Engineer: The target is a family 2 glycosyl transferase from Fulvimarina manganoxydans, with this sequence: MLSVFMDSDRDDRQLAVSLSPLVSAAVEGVVREVVLVDRGVGAAVREVADYCGCAIVTPGDLEHAFKTARSDWLFFMEPGSRPEIGWTRTVADHIEAVRQGRASPEAARLKPAPADRPGFLRRFRDRPSPIAQGLLLKKPQAVGLAKQRGAQPLADLAKGLATRRLQAEMRAKFAPGP

The starting design is a 72-residue minibinder: MKRTKEEKLKELVERFDKVMEEFEKKGSEIDLEILKKFLGILKKYGFNPGENPDFEEAFELLKKLEEEVKKQ

Predicted structure:
Amino acid sequence: MLSVFMDSDRDDRQLAVSLSPLVSAAVEGVVREVVLVDRGVGAAVREVADYCGCAIVTPGDLEHAFKTARSDWLFFMEPGSRPEIGWTRTVADHIEAVRQGRASPEAARLKPAPADRPGFLRRFRDRPSPIAQGLLLKKPQAVGLAKQRGAQPLADLAKGLATRRLQAEMRAKFAPGP
Amino acid sequence: MKRTKEEKLKELVERFDKVMEEFEKKGSEIDLEILKKFLGILKKYGFNPGENPDFEEAFELLKKLEEEVKKQ
């Protein structure tokens, strides 16, 4: 059902945290692949990708990577973030509703988790990423964004898109501590 | 109790998701080496459906993650 894309750098801990729900979703048959866009990955990230079977692509190949994605639906997310338990059902139900003409095919985001709401996190939400709550979109739309906007980060491809909100929560970026 | 391969895998996934929620709630550090080994076992099964995962190792690794989060 989904091909997941993440801009990845050298932080293998953030990647592993995001991969947790994605590997679970792959076992359930909802996530078909995870593709890392190489934004400065290192040996540690390559090792995690090998363990989890993630593909790695260069930013210059992004349009091709979207065209050849194994699923007709793509999910953009940030490393270190993760959807809440039960998100796969919400996404699958939405995809089916769109296929049946019961829902709009426009791009969609998940909801912020309660801990990410304003008033409890000083200054970290000054300019939230356009994909902080993920971004679910159809392959033709993603290909069009890559054609228009080039090999920019996924968040920049998503900037200014009209989206609807799905009723599953997305947790903020997990940062490993000492 | 006789559990099927599918039942064992469902339990692994459900407990793992819960452990990851607890790590995030507590702001805790994850033992990355344990996490990588656990994810590798699940992924190997997902690509080779005729194979039997090492469920004993998977449950042991999961138990270590669960104990780690409780200490914090």
């Amino acid at each position: 059902m989904l091909s997941v894309f993440m801009d990845s750098d050298r932080d293998d801990r953030q990647l592993a945290v995001s991969l947790s729900p994605l590997v679970s979703a792959a076992v359930e048959g909802v996530v078909r692949e995870v593709v890392l866009v190489d934004r400065g990955v290192g040996a540690a990230v390559r090792e995690v990708a090998d363990y989890c079977g993630c593909a790695i692509v260069t930013p210059g190949d992004l349009e091709h990577a979207f065209k050849t994605a194994r699923s007709d639906w793509l999910f953009f997310m940030e490393p270190g973030s993760r959807p809440e338990i039960g998100w796969t059902r919400t996404v699958a139900d939405h995809i089916e509703a769109v296929r049946q003409g019961r829902a709009s095919p426009e791009a969609a985001r998940l909801k912020p988790a309660p801990a990410d709401r304003p008033g409890f996190l000083r200054r970290f939400r000054d300019r939230p990423s356009p994909i902080a709550q993920g971004l679910l979109l159809k392959k033709p739309q993603a290909v069009g964004l890559a054609k228009q906007r080039g090999a920019q980060p996924l968040a920049d491809l998503a900037k200014g898109l009209a989206t609807r909100r799905l009723q599953a929560e997305m947790r903020a970026k997990f940062a490993p501590g000492p | 109790m006789k559990r099927t391969k599918e039942e064992k895998l469902k339990e692994l996934v459900e407990r793992f998701d819960k452990v990851m929620e607890e790590f995030e709630k507590k702001g805790s550090e994850i033992d990355l080496e344990i996490l990588k080994k656990f994810l590798g076992i699940l992924k190997k099964y997902g690509f080779n459906p005729g194979e039997n995962p090492d469920f004993e190792e998977a449950f042991e690794l999961l138990k270590k993650l669960e104990e780690e989060v409780k200490k914090q």

How does it sit?

Analyst: Two binder helices lie against a mostly helical surface. On helix 1, L9 touches target V27, F16 and M20 meet target S20, and E21 and E24 pair with target arginines. Helix 2 sets L32, L35, L39 and L42 along the target helix spanning D12 to V23. Every structure and binding verdict here comes from computation, with nothing measured.

Engineer: What happens with F16Y and D17N on helix 1, plus E29D in the loop?

Analyst: Predicted binding is unchanged. The original residues contact target S20, S24 and R13 respectively, but the mutant's pose is too uncertain to say what replaces those contacts. The starting design remains the template.

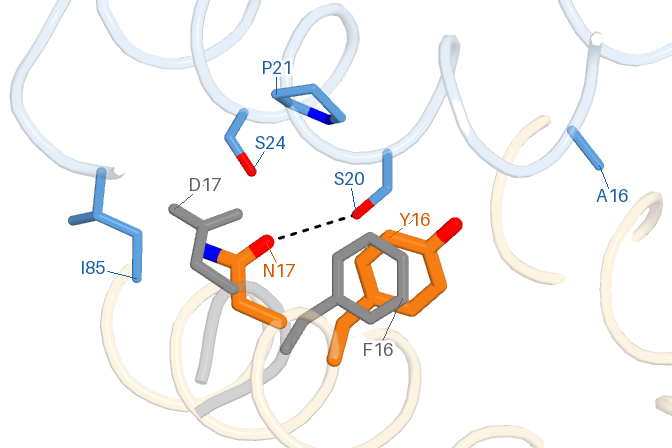
D17N and F16Y near target S20 and S24, with old side chains gray, new ones orange and target residues blue. Throughout, dashed lines are the polar contacts of just the one model drawn; the text goes by what most predictions agree on, which may be fewer bonds.

Engineer: And E21D, E29Y and I30M?

Analyst: Again, predicted binding holds level. D21 pairs with target R82 as well as R171. Y29 trades a salt bridge to target R13 for packing against R13, F174 and P176, while position 30 exchanges target F174 for a backbone hydrogen bond to R13. Gains and losses may cancel, and the template stays.

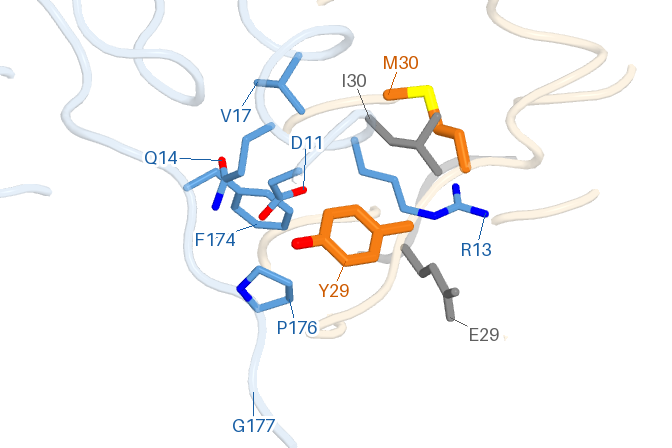
E29Y and I30M with target R13, F174 and P176.

Engineer: What about F16Y and E24D, with K43L on helix 2?

Analyst: Predicted binding is greatly improved, and this becomes the template. The pose shifts. Where K43 reaches only target C52, leucine nestles among L19, L22, V23 and C52, a hydrophobic patch that plausibly suits it far better than a charged residue. Y16 adds a hydrogen bond to target S20, and D24 keeps the bridges to target R82 and R171. The leucine is my leading explanation, though no mutant isolates it.

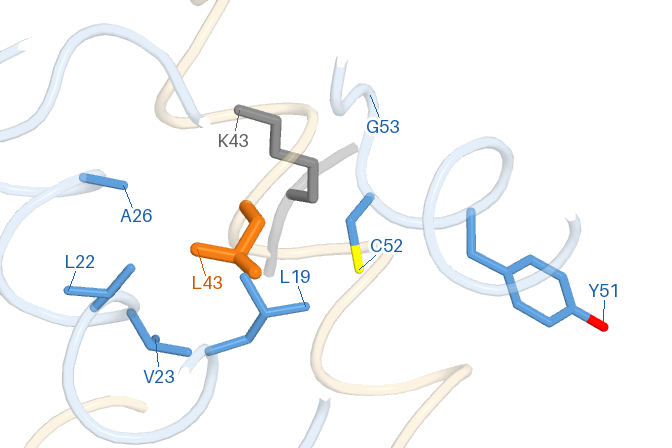
K43L with target L19, L22, V23 and C52.

Engineer: On that template, how do V13F, L32F and K37Q fare?

Analyst: They reduce predicted binding, so they are dropped. F13 adds target V23, F32 adds target A16, and Q37 settles more closely on target Y51. Meanwhile binder Y16 loses target V23. The larger rings might disturb the fit, but the contacts give no clear reason.

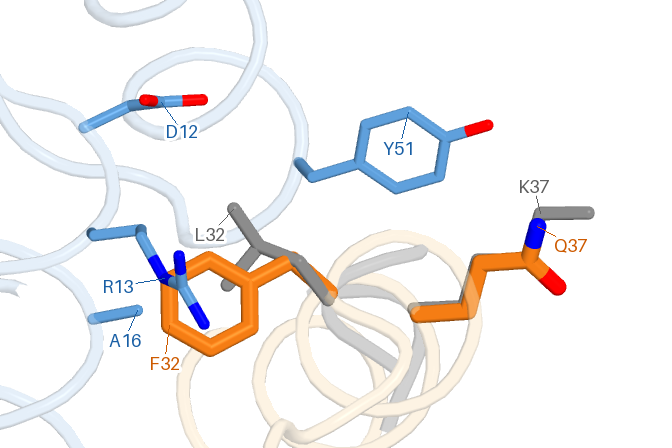
L32F and K37Q with target D12, R13, A16 and Y51.

Engineer: Suppose we take M20V, I30F and L43M.

Analyst: That leaves predicted binding unchanged, and the template too. V20 sits closer to target S20, and F30 retains the backbone bond to target R13. M43 loses target L22 but still covers L19, V23 and C52, suggesting that another sizeable, flexible hydrophobic residue can serve here.

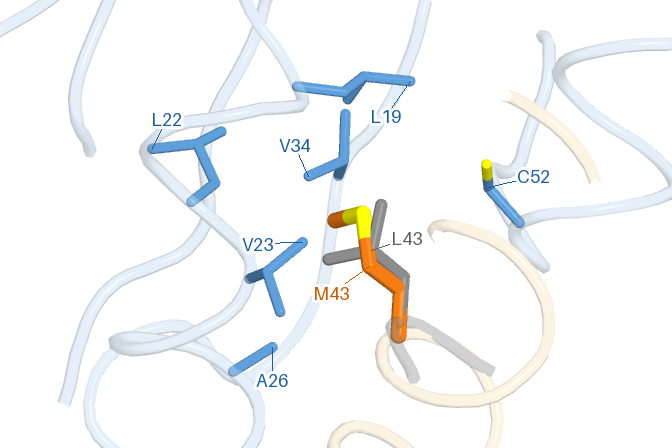
L43M with target L19, L22, V23 and C52.

Engineer: What comes of Y16Q, M20H and D24E, all on helix 1?

Analyst: No real change in predicted binding, so none is kept. Q16 gives up the ring's packing but still hydrogen-bonds to target S20. H20 reaches target P21 and R82, where methionine merely grazes S20. E24 holds the same arginines as D24, so either acid appears to fit.

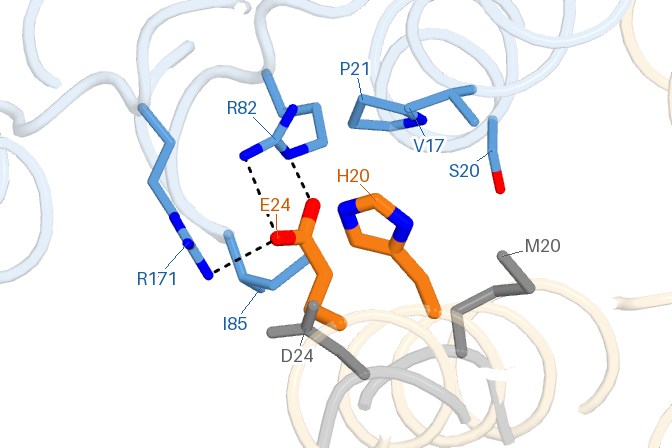
D24E and M20H with target P21, R82 and R171.

Engineer: How about Y16L, K36E and L43V?

Analyst: Predicted binding is reduced, and the template stands. L16 has no hydroxyl to bond with target S20. K36E turns a salt bridge with target D12 into a meeting of negative charges. The shorter V43 keeps target V23 and C52 but loses L19 and L22. Any of these could contribute.

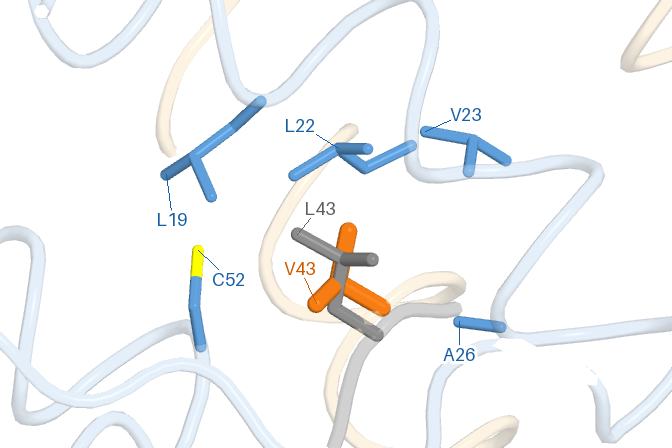
L43V with target L19, L22, V23 and C52.

Engineer: And L32A and K44L, with N48S just past helix 2?

Analyst: This mutant is passed over, with reduced predicted binding. Alanine no longer covers target D12 and R13. L44 touches target C52 and G53, but the hydrogen bonds from position 44 to the target backbone at D50 and C52 disappear. S48 loses only a faint touch on target R70, so the other mutations seem likelier causes.

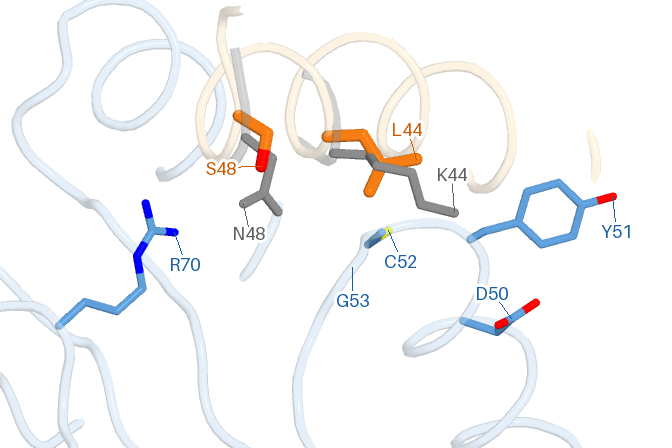
K44L and N48S with target D50, C52, G53 and R70.

Engineer: What do M20Y, D24E and L35M do?

Analyst: They improve predicted binding and make the new template. Y20 lies against target S20 and R82, and an aromatic ring is a good partner for arginine's flat end group. M35 rests on target A16, which leucine hardly reaches. Binder E29 also gains a salt bridge to target R13. E24 keeps the existing bridges and already appears in a neutral mutant, so I suspect the new packing matters more.

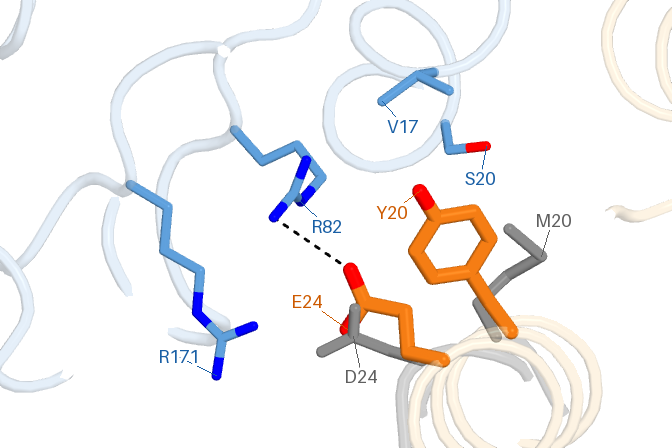
D24E and M20Y with target S20, R82 and R171.

Engineer: From there, what about L39G, L43F and F47L on helix 2?

Analyst: Predicted binding is sharply reduced, so the template stays. G39 gives up packing on target A16, L19 and S20, and glycine also tends to destabilize helices. In the template, F47 spreads across target A26, R32, E33, V34 and G53; L47 packs only against R32. F43 extends to target A26 and V34, but those losses obscure whether it helps or hurts.

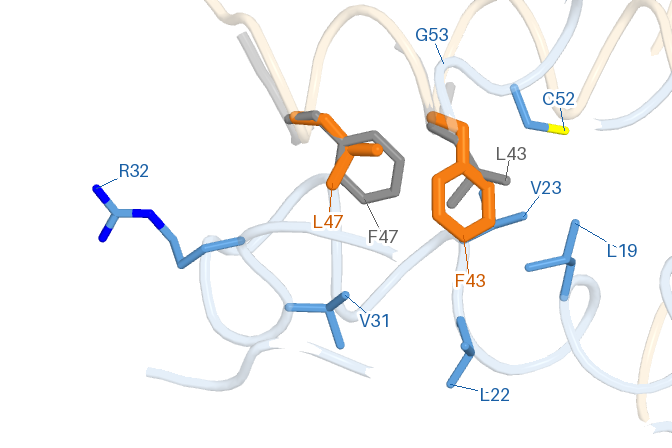
F47L and L43F with target L19, V23, R32 and C52.

Engineer: What is the result of L9V, E24G and F47V?

Analyst: Reduced predicted binding, and none carries forward. V9 still touches target V27, but G24 forfeits the bridges to target R82 and R171. V47 keeps its backbone bond to target R70 and its packing on R32, losing the rest of the ring's footprint. Lost charge pairing and lost coverage are both plausible causes.

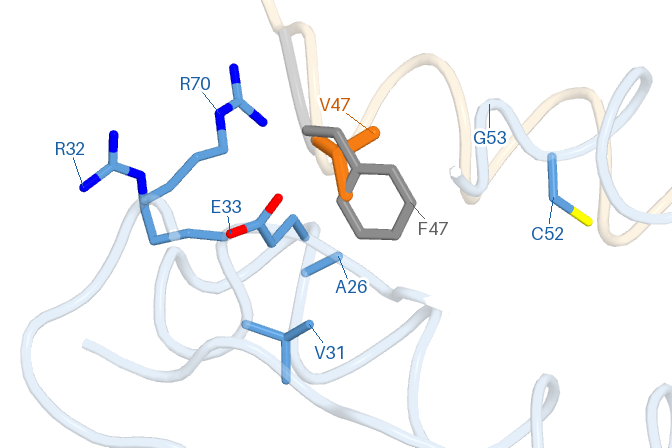
F47V with target A26, R32, E33 and R70.

Engineer: And Y16F, M35L and L43K?

Analyst: Here predicted binding is greatly reduced, and the template is retained. All three restore starting residues. F16 loses the hydrogen bond to target S20, while L35 still meets target A16. K43 withdraws from target L19, L22 and V23, keeping only C52. That supports a hydrophobic residue at 43, though the lost hydroxyl may share the blame.

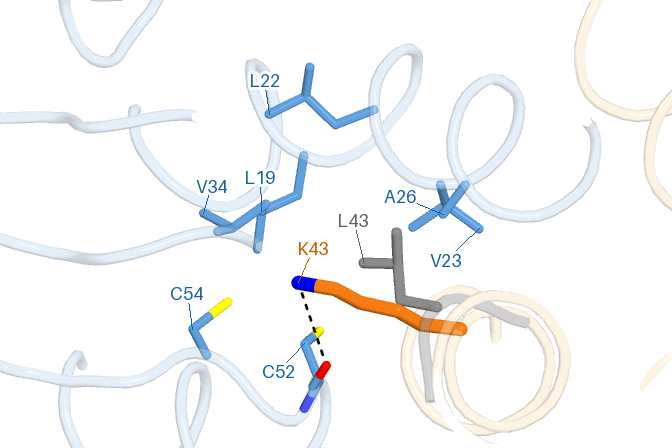
L43K with target L19, L22, V23 and C52.

Engineer: How does a mutant with I30L, L39G and K44D compare?

Analyst: Its predicted binding is reduced, so it is set aside. L30 loses the backbone bond to target R13, and G39 again vacates target A16, L19 and S20. D44 stays on target C52 but loses Y51, G53 and the bond to D50's backbone. Aspartate is short and cannot replace lysine as a side-chain hydrogen-bond donor.

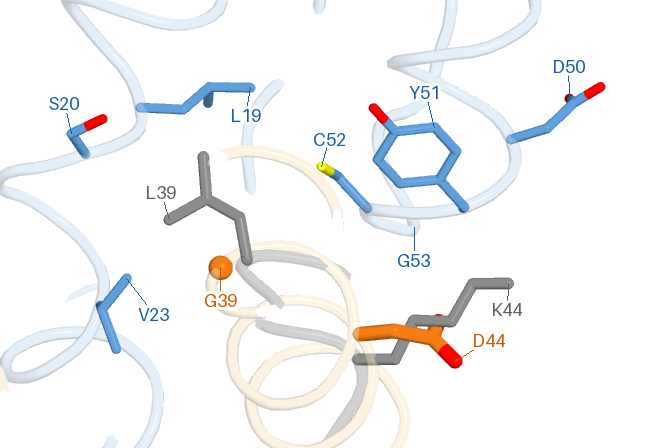
K44D and L39G with target L19, S20, D50 and C52.

Engineer: What about L39A, K44S and F47L?

Analyst: A large reduction in predicted binding rules them out. Alanine suits a helix, yet A39 loses the same packing as glycine, which suggests that bulk matters there. S44 loses the same contacts as aspartate. L47 covers target A26 and V31 through V34, missing G53, so positions 39 and 44 may account for much of the drop.

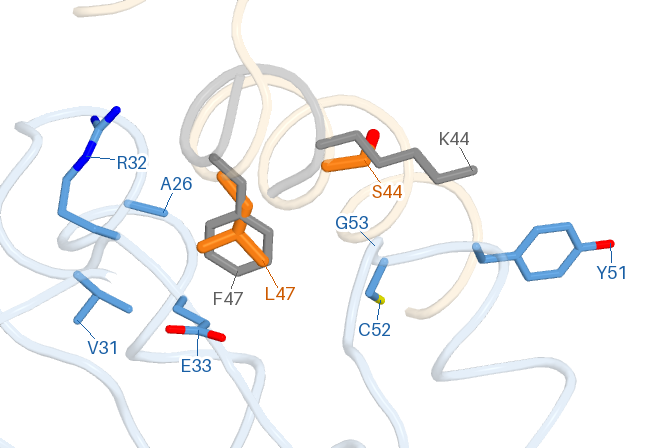
F47L and K44S with target A26, R32, Y51 and C52.

Engineer: And D17L, K36V and F47L?

Analyst: Predicted binding is reduced, leaving the template in place. L17 still touches target I85. V36 keeps target V48 and Y51 but loses the salt bridge to target E47. L47 again covers most of the ring's site except target G53. The missing bridge or the missing ring could be responsible.

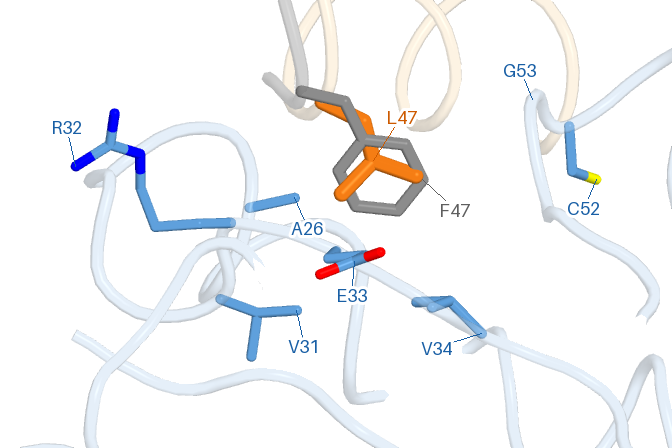
F47L with target A26, V31, R32, V34 and G53.

Engineer: Which design comes out best overall?

Analyst: The template carrying F16Y, M20Y, L35M and K43L, with position 24 back at glutamate. Its predicted binding is greatly improved over the start, and its interface is confidently modelled. Its sequence is: MKRTKEEKLKELVERYDKVYEEFEKKGSEIDLEIMKKFLGILLKYGFNPGENPDFEEAFELLKKLEEEVKKQ

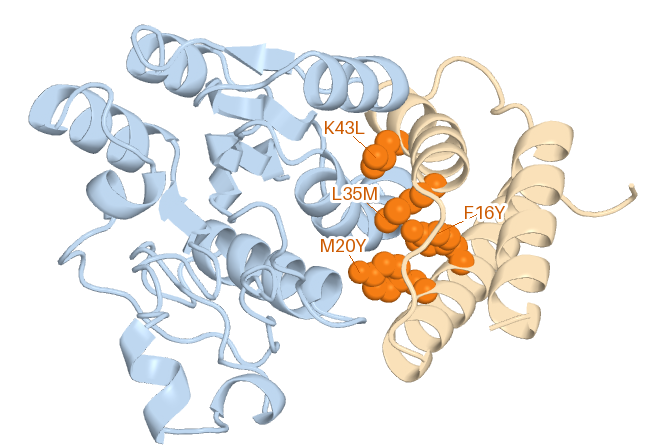
The final complex, with the target pale blue, the binder pale orange and side chains that differ from the start as orange spheres.

Engineer: So what does this target want from a binder?

Analyst: The predictions favor a hydrophobic core along helix 2: leucine or methionine at 43 against target L19, V23 and C52, leucine at 39, and phenylalanine at 47 across target A26 and R32 through V34. L32 and M35 extend that packing toward target D12 and A16.

Around it, they favor a hydrogen-bonding side chain at 16 for target S20, tyrosine at 20 beside target R82, and an acid at 24 for target R82 and R171. Lysine suits 36, near target D12 and E47, and 44, by the backbone of target D50.

They disfavor lysine at 43, an acid at 36, and smaller side chains at 32, 39, 44 or 47. Extra contacts alone do not ensure better predicted binding, and since the mutations always come in groups, each preference remains an inference.